Researcher: The target is peptidyl-tRNA hydrolase: MKQVIAARTDIGMGQGKLAAQVAHASLKAYEHTDDRAQRQWKQQGQKKVVVKASGERELYQIAEEAKAKGLPSGLIEDAGHTQLEPGTPTAVAVGPAADADVDEITGDLPLF

The starting antibody Fv, numbered sequentially along each chain, is: VH: QVQLVQSGAEVKKPGSSVKVSCKASGYTFTDYIINWVRQAPGQGLEYLGIIFTLRGYTNYNEKFKGRVTITADKSTSTAYMELSSLRSEDTAVYYCARVRLLDEDDEEGKEVWGQGTMVTVSS VL: DVVMTQSPLSLPVTLGQPASISCRSSQSLLDSNGNTLLYWFQQRPGQSPRRLIYQVSNRDSGVPDRFSGSGSGTDFTLKISRVEAEDVGVYYCMQDTQSPKTFGQGTKLEIK

In silico complex, binder last:
């Protein structure tokens, strides 16, 4: 099982902000995951992969693709405490779920 | 003006395939999703599948998985739906529809439907 | 699949009178983000379907305010406050909370 987090690279997030947004997305997708899958993922070591997204539109599409496939997801928007406009999407997580299912959505995205 | 123009009516024999085209104009093709829906004569609406035109991801109604293929050509702003192993119960009007990723009430977010393509399957 | 059940299936209405169409889903249409993905469509005779209402109660652009939607959970209603001749056609509810998208059977509205 794995979770993949796509973070956008077209905006000037500092490394600390980026790390926090990835963490928020990971937690949100986990909270949308059923209890059995949560336990299995934790027992297997909570594998996470961070990938690049080209922008806001790609983040929205990844979230909708995950919904269409029935996978847990979590889209994170900036809260407005930075230079970004409030409601700006920054990252989306897909999974935790079976590797093949998550790869169908995120497998062609470049690694960070 | 946003338009979806579908290919013309087709008459097919059982066991053959049909490929319906849906040419989009008046908007940025990759900004929207294309749904495919059919309607048998005198019947309700039935969802076939969807294509996310930016990334090429597809999702099909399981009822048609293995028989339906949805594709898109970004260079011509055209989506296609192909249905194989045709049976008489596949006789229907086939529609494409443009859908925005986020629901909105503005003209740019408006759901737009093609005119429909009648496919008749008869021996 | 989520089953959508409409009532009535045939609705003769006197011009200028109100009309009400019920839609029931086999499971809740509330998604994990707090949105209820219930939609209403109109199909006039010989025409393609047209979306009227998105997410229970929001009218699409150009839809007259005599159309209103309401409901929650599994029970939803489309109302037309004063039926006009142009309202003749078939009305469908649709859900998008669970894949695949599914439609109700349709309600045929006629002027008597």
């Amino acid at each position: 099982m794995k979770q993949v987090i796509a973070a956008r690279t077209d905006i000037g997030m500092g490394q600390g902000k980026l790390a926090a947004q990835v963490a928020h997305a990971s937690l949100k997708a986990y909270e949308h995951t059923d209890d059995r899958a949560q336990r299995q993922w934790k027992q297997q070591g909570q594998k996470k992969v961070v990938v690049k997204a080209s922008g806001e539109r790609e983040l929205y599409q990844i979230a909708e693709e995950a919904k269409a496939k029935g996978l847990p997801s979590g889209l994170i928007e900036d809260a407005g405490h930075t230079q970004l406009e409030p409601g700006t999407p920054t990252a989306v997580a897909v999974g935790p779920a079976a590797d093949a299912d998550v790869d169908e959505i995120t497998g062609d995205l470049p690694l960070f | 003006q946003v338009q979806l123009v579908q290919s013309g009516a087709e008459v097919k024999k059982p066991g053959s395939s049909v490929k319906v085209s849906c040419k989009a104009s008046g908007y940025t093709f990759t900004d929207y999703i294309i749904n495919w829906v059919r309607q048998a004569p005198g019947q309700g609406l039935e969802y076939l599948g969807i294509i996310f035109t930016l990334r090429g991801y597809t999702n099909y109604n399981e009822k048609f998985k293995g028989r339906v293929t949805i594709t898109a050509d970004k260079s011509t702003s055209t989506a296609y739906m192909e249905l194989s192993s045709l049976r008489s119960e596949d006789t229907a009007v086939y529609y494409c529809a443009r859908v925005r990723l986020l629901d909105e009430d503005d003209e740019e977010g408006k759901e737009v439907w093609g005119q429909g393509t009648m496919v008749t399957v008869s021996s | 699949d989520v089953v959508m059940t409409q009532s009535p299936l045939s609705l003769p209405v006197t011009l200028g009178q109100p009309a009400s169409i019920s839609c029931r889903s086999s499971q809740s249409l509330l998604d994990s983000n707090g949105n209820t993905l219930l939609y209403w469509f109109q199909q006039r005779p010989g025409q393609s379907p047209r979306r009227l209402i998105y997410q229970v109660s929001n009218r699409d652009s150009g839809v007259p305010d005599r159309f209103s939607g309401s409901g929650s959970g599994t029970d939803f209603t489309l109302k037309i406050s004063r039926v006009e001749a142009e309202d003749v056609g078939v009305y469908y509810c649709m859900q998008d909370t669970q894949s695949p998208k599914t439609f109700g059977q349709g309600t045929k509205l006629e002027i008597k």

Modeller: All structures and binding effects here are computed, not measured in a laboratory.

Researcher: If I introduce VL S99T in CDR-L3, does predicted binding go down?

Modeller: No, it holds about steady, so the start remains the reference. Threonine rests against target A68 and hydrogen-bonds to its backbone. The start has no reliable pose for comparison, but both residues offer a hydroxyl, so the extra methyl may matter little.

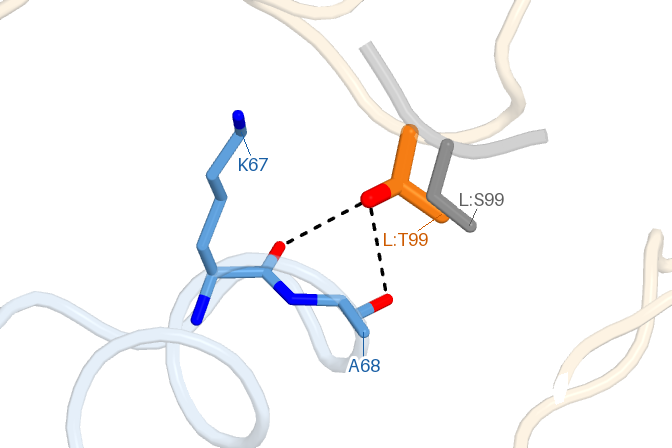
VL S99T with target K67 and A68, showing the old side chain in gray, the new in orange and target residues in blue. These views use one predicted model apiece and draw its polar contacts as dashes; the description keeps to bonds found in a majority of the models.

Researcher: In the model, does VH L101K in CDR-H3 tighten or loosen the complex?

Modeller: It loosens the modelled complex. A hydrophobic side chain becomes charged, but neither version is placed reliably enough for contacts to explain the loss.

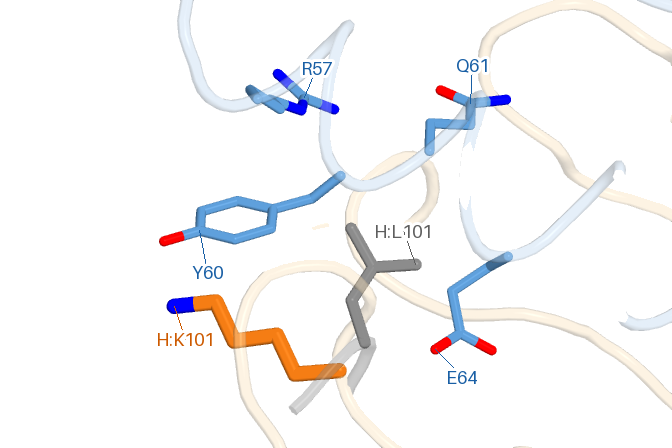
VH L101K with target R57, Y60, Q61 and E64.

Researcher: Would VH R55F in CDR-H2, together with VL D96S in CDR-L3, be worth keeping?

Modeller: No, predicted binding declines. Each replacement removes a charge, but the poses are uncertain and this trial cannot separate their effects.

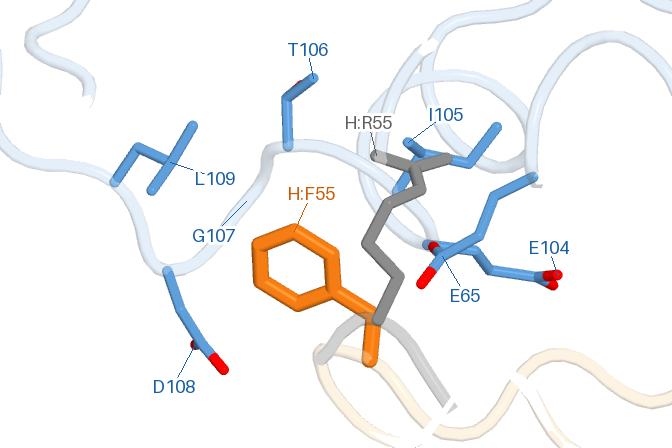
VH R55F with target E65, I105, D108 and L109, the old binder laid onto the new pose.

Researcher: Does VH R55Y alone improve complementarity at the interface?

Modeller: No, predicted binding worsens. Tyrosine can still donate a hydrogen bond but lacks arginine's charge and flexibility. There is no dependable pose to show which matters.

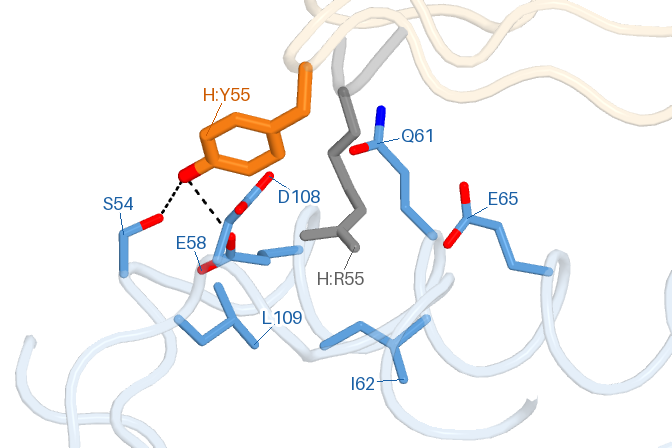
VH R55Y with target E58, E65, D108 and L109.

Researcher: Can you tell me whether VH L54N in CDR-H2 improves or worsens binding?

Modeller: It is predicted to worsen it. A polar amide may suit this position less than a hydrophobic group, though the contacts are unresolved.

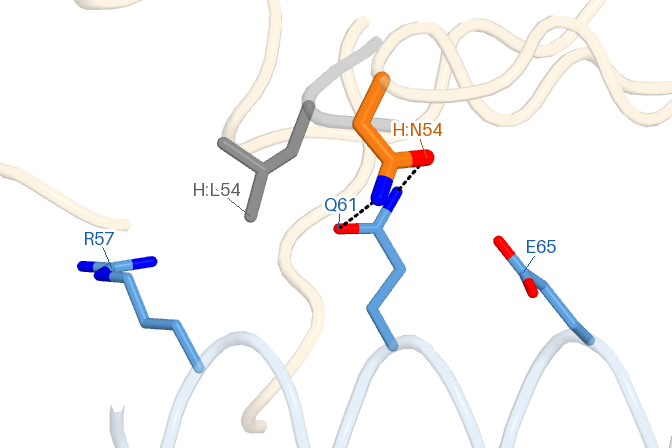
VH L54N with target R57, Q61 and E65.

Researcher: Is VH R55I worth synthesizing if my goal is tighter binding?

Modeller: No, it is expected to bind worse. Placement is again uncertain, but aromatic and aliphatic replacements both fall short, suggesting that arginine's charge is useful.

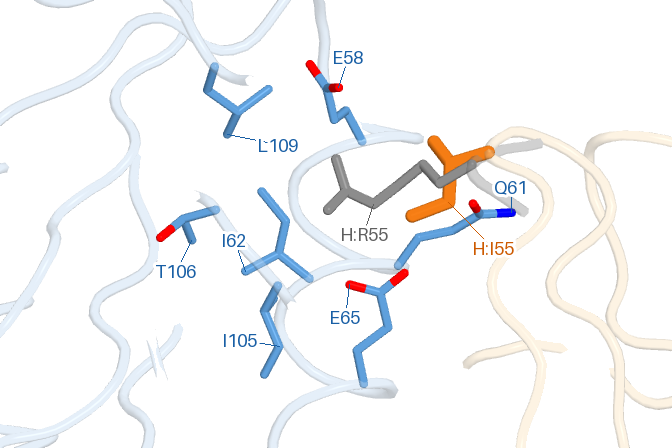
VH R55I with target E58, I62, E65 and I105.

Researcher: If I introduce VH L54I with VL N33D in CDR-L1, does binding go down?

Modeller: No, predicted binding goes up, and this variant becomes the reference. It now has a credible pose: VH I54 lies against target R57, E58 and Q61, and its backbone hydrogen-bonds to Q61. VL D33 only grazes target K28 and H32. A branched side chain may fit the helix well, and an acid may suit the lysine, but this trial credits only the pair.

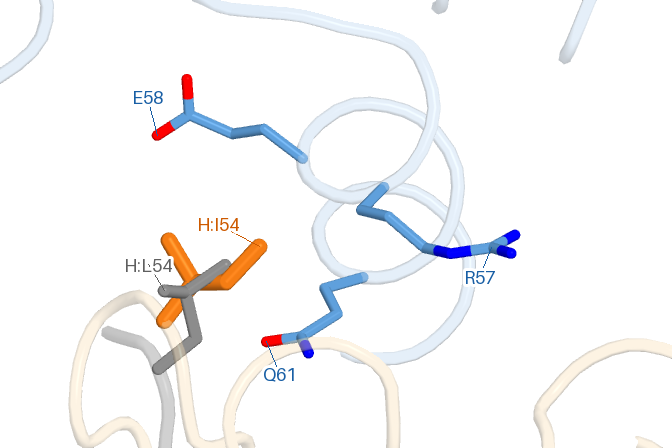
VH L54I with target R57, E58 and Q61.

Researcher: In the model, does VH I54R tighten or loosen the complex?

Modeller: It loosens the modelled complex greatly. Isoleucine's fit against target R57, E58 and Q61 gives way to an uncertain pose. A long, positive side chain may be hard to accommodate beside the target's arginine.

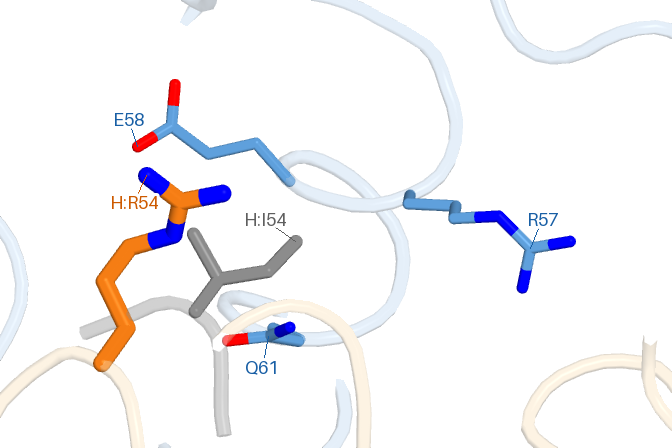
VH I54R with target R57, E58 and Q61.

Researcher: If VH Y57R in CDR-H2 were adopted, would it be worth keeping?

Modeller: Yes, predicted binding improves greatly, making this the reference. Tyrosine lies against target E65. Arginine keeps that contact and adds a salt bridge to target D108 and a hydrogen bond to the target's E104 backbone. VH R55 also gains a salt bridge to target E58 and packing against D108 and L109, although VH F52 loses contact with target A68. Positive charge appears to suit this acidic patch.

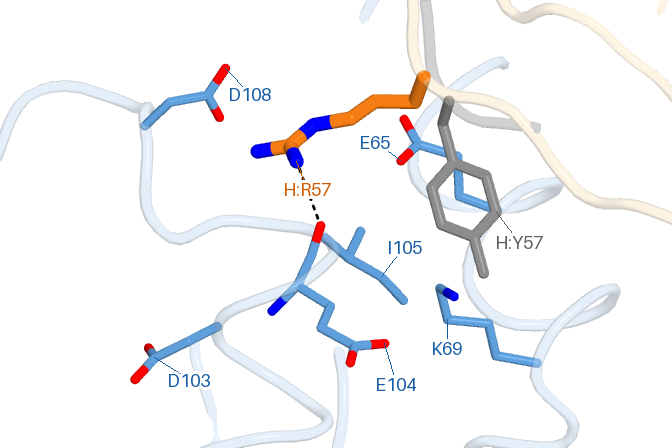
VH Y57R with target E65, E104 and D108.

Researcher: Do VH F52R in CDR-H2 and VH R100W in CDR-H3 together improve complementarity?

Modeller: No, predicted binding worsens sharply. In the reference, VH F52 covers target Q61, E64 and E65, while VH R100 sits near the like-charged target R57. The variant cannot be placed reliably. Lost aromatic packing or tryptophan's bulk could be responsible.

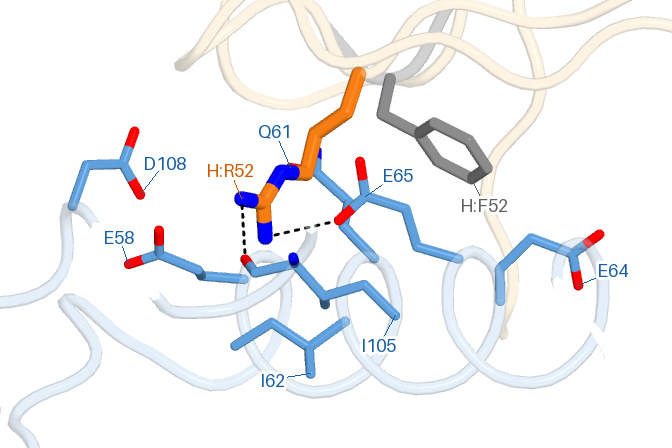
VH F52R with target Q61, E64 and E65.

Researcher: Does VH T53I in CDR-H2, combined with VL T97S in CDR-L3, improve or worsen binding?

Modeller: It worsens predicted binding greatly. VH T53 hydrogen-bonds to target Q61 through both backbone and side chain, whereas isoleucine hardly reaches it. VH I54 also loses packing against target R57 and E58, and VH R55 against target D108. VL position 97 just brushes target K67 either way, so the VH replacement is the likelier cause, though it is not isolated.

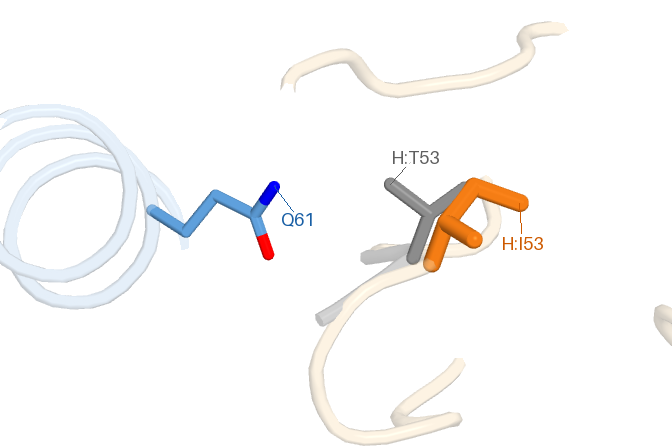
VH T53I with target Q61.

Researcher: Is VH R100N worth synthesizing for tighter binding?

Modeller: Yes, likely: predicted binding improves, and it becomes the reference. Arginine holds a positive charge near target R57, whereas neutral asparagine hydrogen-bonds to that residue, as the VH D31 backbone now does too. Trading repulsion for bonding plausibly outweighs the lost bond between VH R57 and the target's E104 backbone.

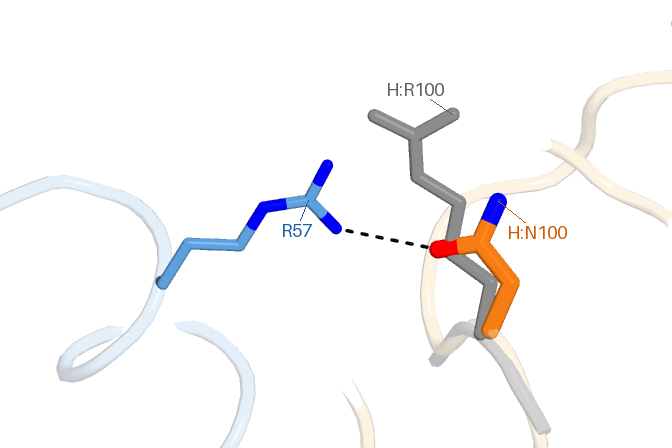
VH R100N with target R57.

Researcher: So if I introduce VH T53Q, does binding go down?

Modeller: Yes, predicted binding drops steeply. Glutamine loses threonine's hydrogen bonds to target Q61 and scarcely meets it. VH I54 loses its bond to Q61 and its packing against target R57, and VH N100 loses its bond to that arginine, although VH R57 regains the target's E104 backbone. Polarity alone seems insufficient; threonine's compact shape probably matters too.

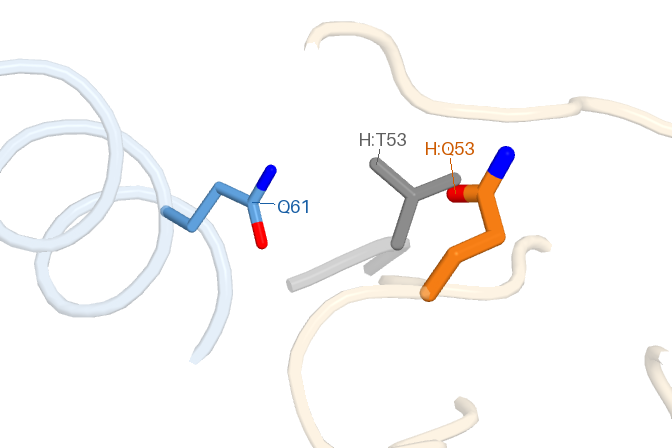
VH T53Q with target Q61.

Researcher: In the model, does returning to leucine with VH I54L tighten or loosen the complex?

Modeller: It loosens the modelled complex, so isoleucine stays. Both isomers contact target R57, E58 and Q61 and keep the backbone bond to Q61. However, VH T53 loses its side-chain bond to Q61, even as VH R57 regains the target's E104 backbone. Isoleucine's branching may help position the neighbouring threonine.

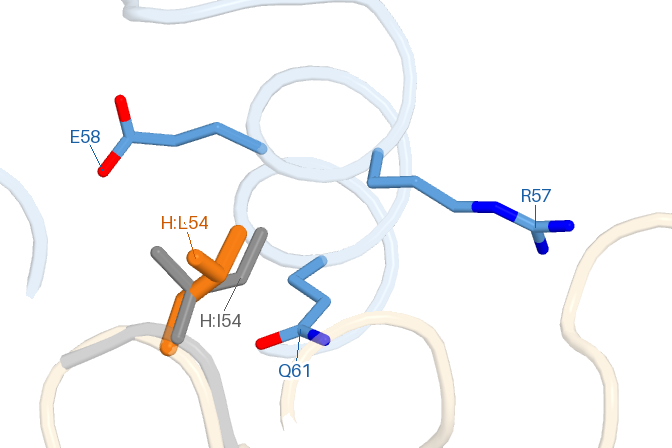
VH I54L with target R57, E58 and Q61.

Researcher: Which design ranks best overall?

Modeller: The one carrying VH L54I, Y57R and R100N with VL N33D. It has a confidently modelled interface and is predicted to bind far better than the start: VH: QVQLVQSGAEVKKPGSSVKVSCKASGYTFTDYIINWVRQAPGQGLEYLGIIFTIRGRTNYNEKFKGRVTITADKSTSTAYMELSSLRSEDTAVYYCARVNLLDEDDEEGKEVWGQGTMVTVSS VL: DVVMTQSPLSLPVTLGQPASISCRSSQSLLDSDGNTLLYWFQQRPGQSPRRLIYQVSNRDSGVPDRFSGSGSGTDFTLKISRVEAEDVGVYYCMQDTQSPKTFGQGTKLEIK

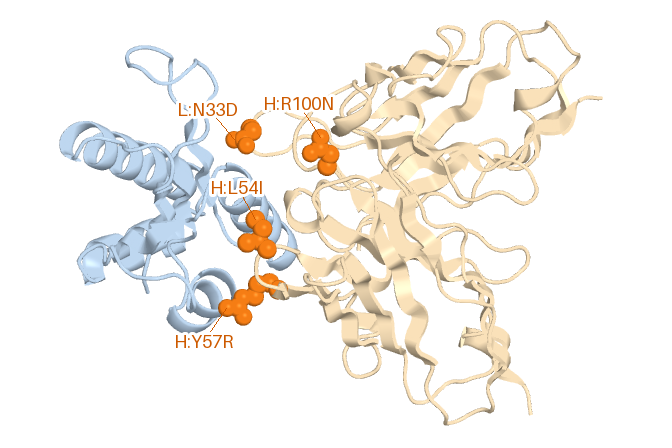
The whole final complex, with the target pale blue, the binder pale orange and side chains that differ from the start as orange spheres.

Researcher: What does this target want from a binder?

Modeller: The predictions favor a close fit around target Q61: an aromatic ring at VH 52, a compact hydrogen-bonding threonine at VH 53 and isoleucine at VH 54. They favor arginines facing the acidic patch, with VH R55 bridging to target E58, E65 and D108, and VH R57 to D108. Target R57 is best met by neutral, polar VH N100 and acidic VH D31, while hydrophobic VH L101 and L102 cover target Y60.

VL D33 and D96 form modelled salt bridges to target K28 and K67, respectively, though neither is tested alone, and VL 99 accepts serine or threonine. The predictions argue against positive charge at VH 54, 100 or 101, larger side chains at VH 53, asparagine at VH 54, and removing the charge at VH 55.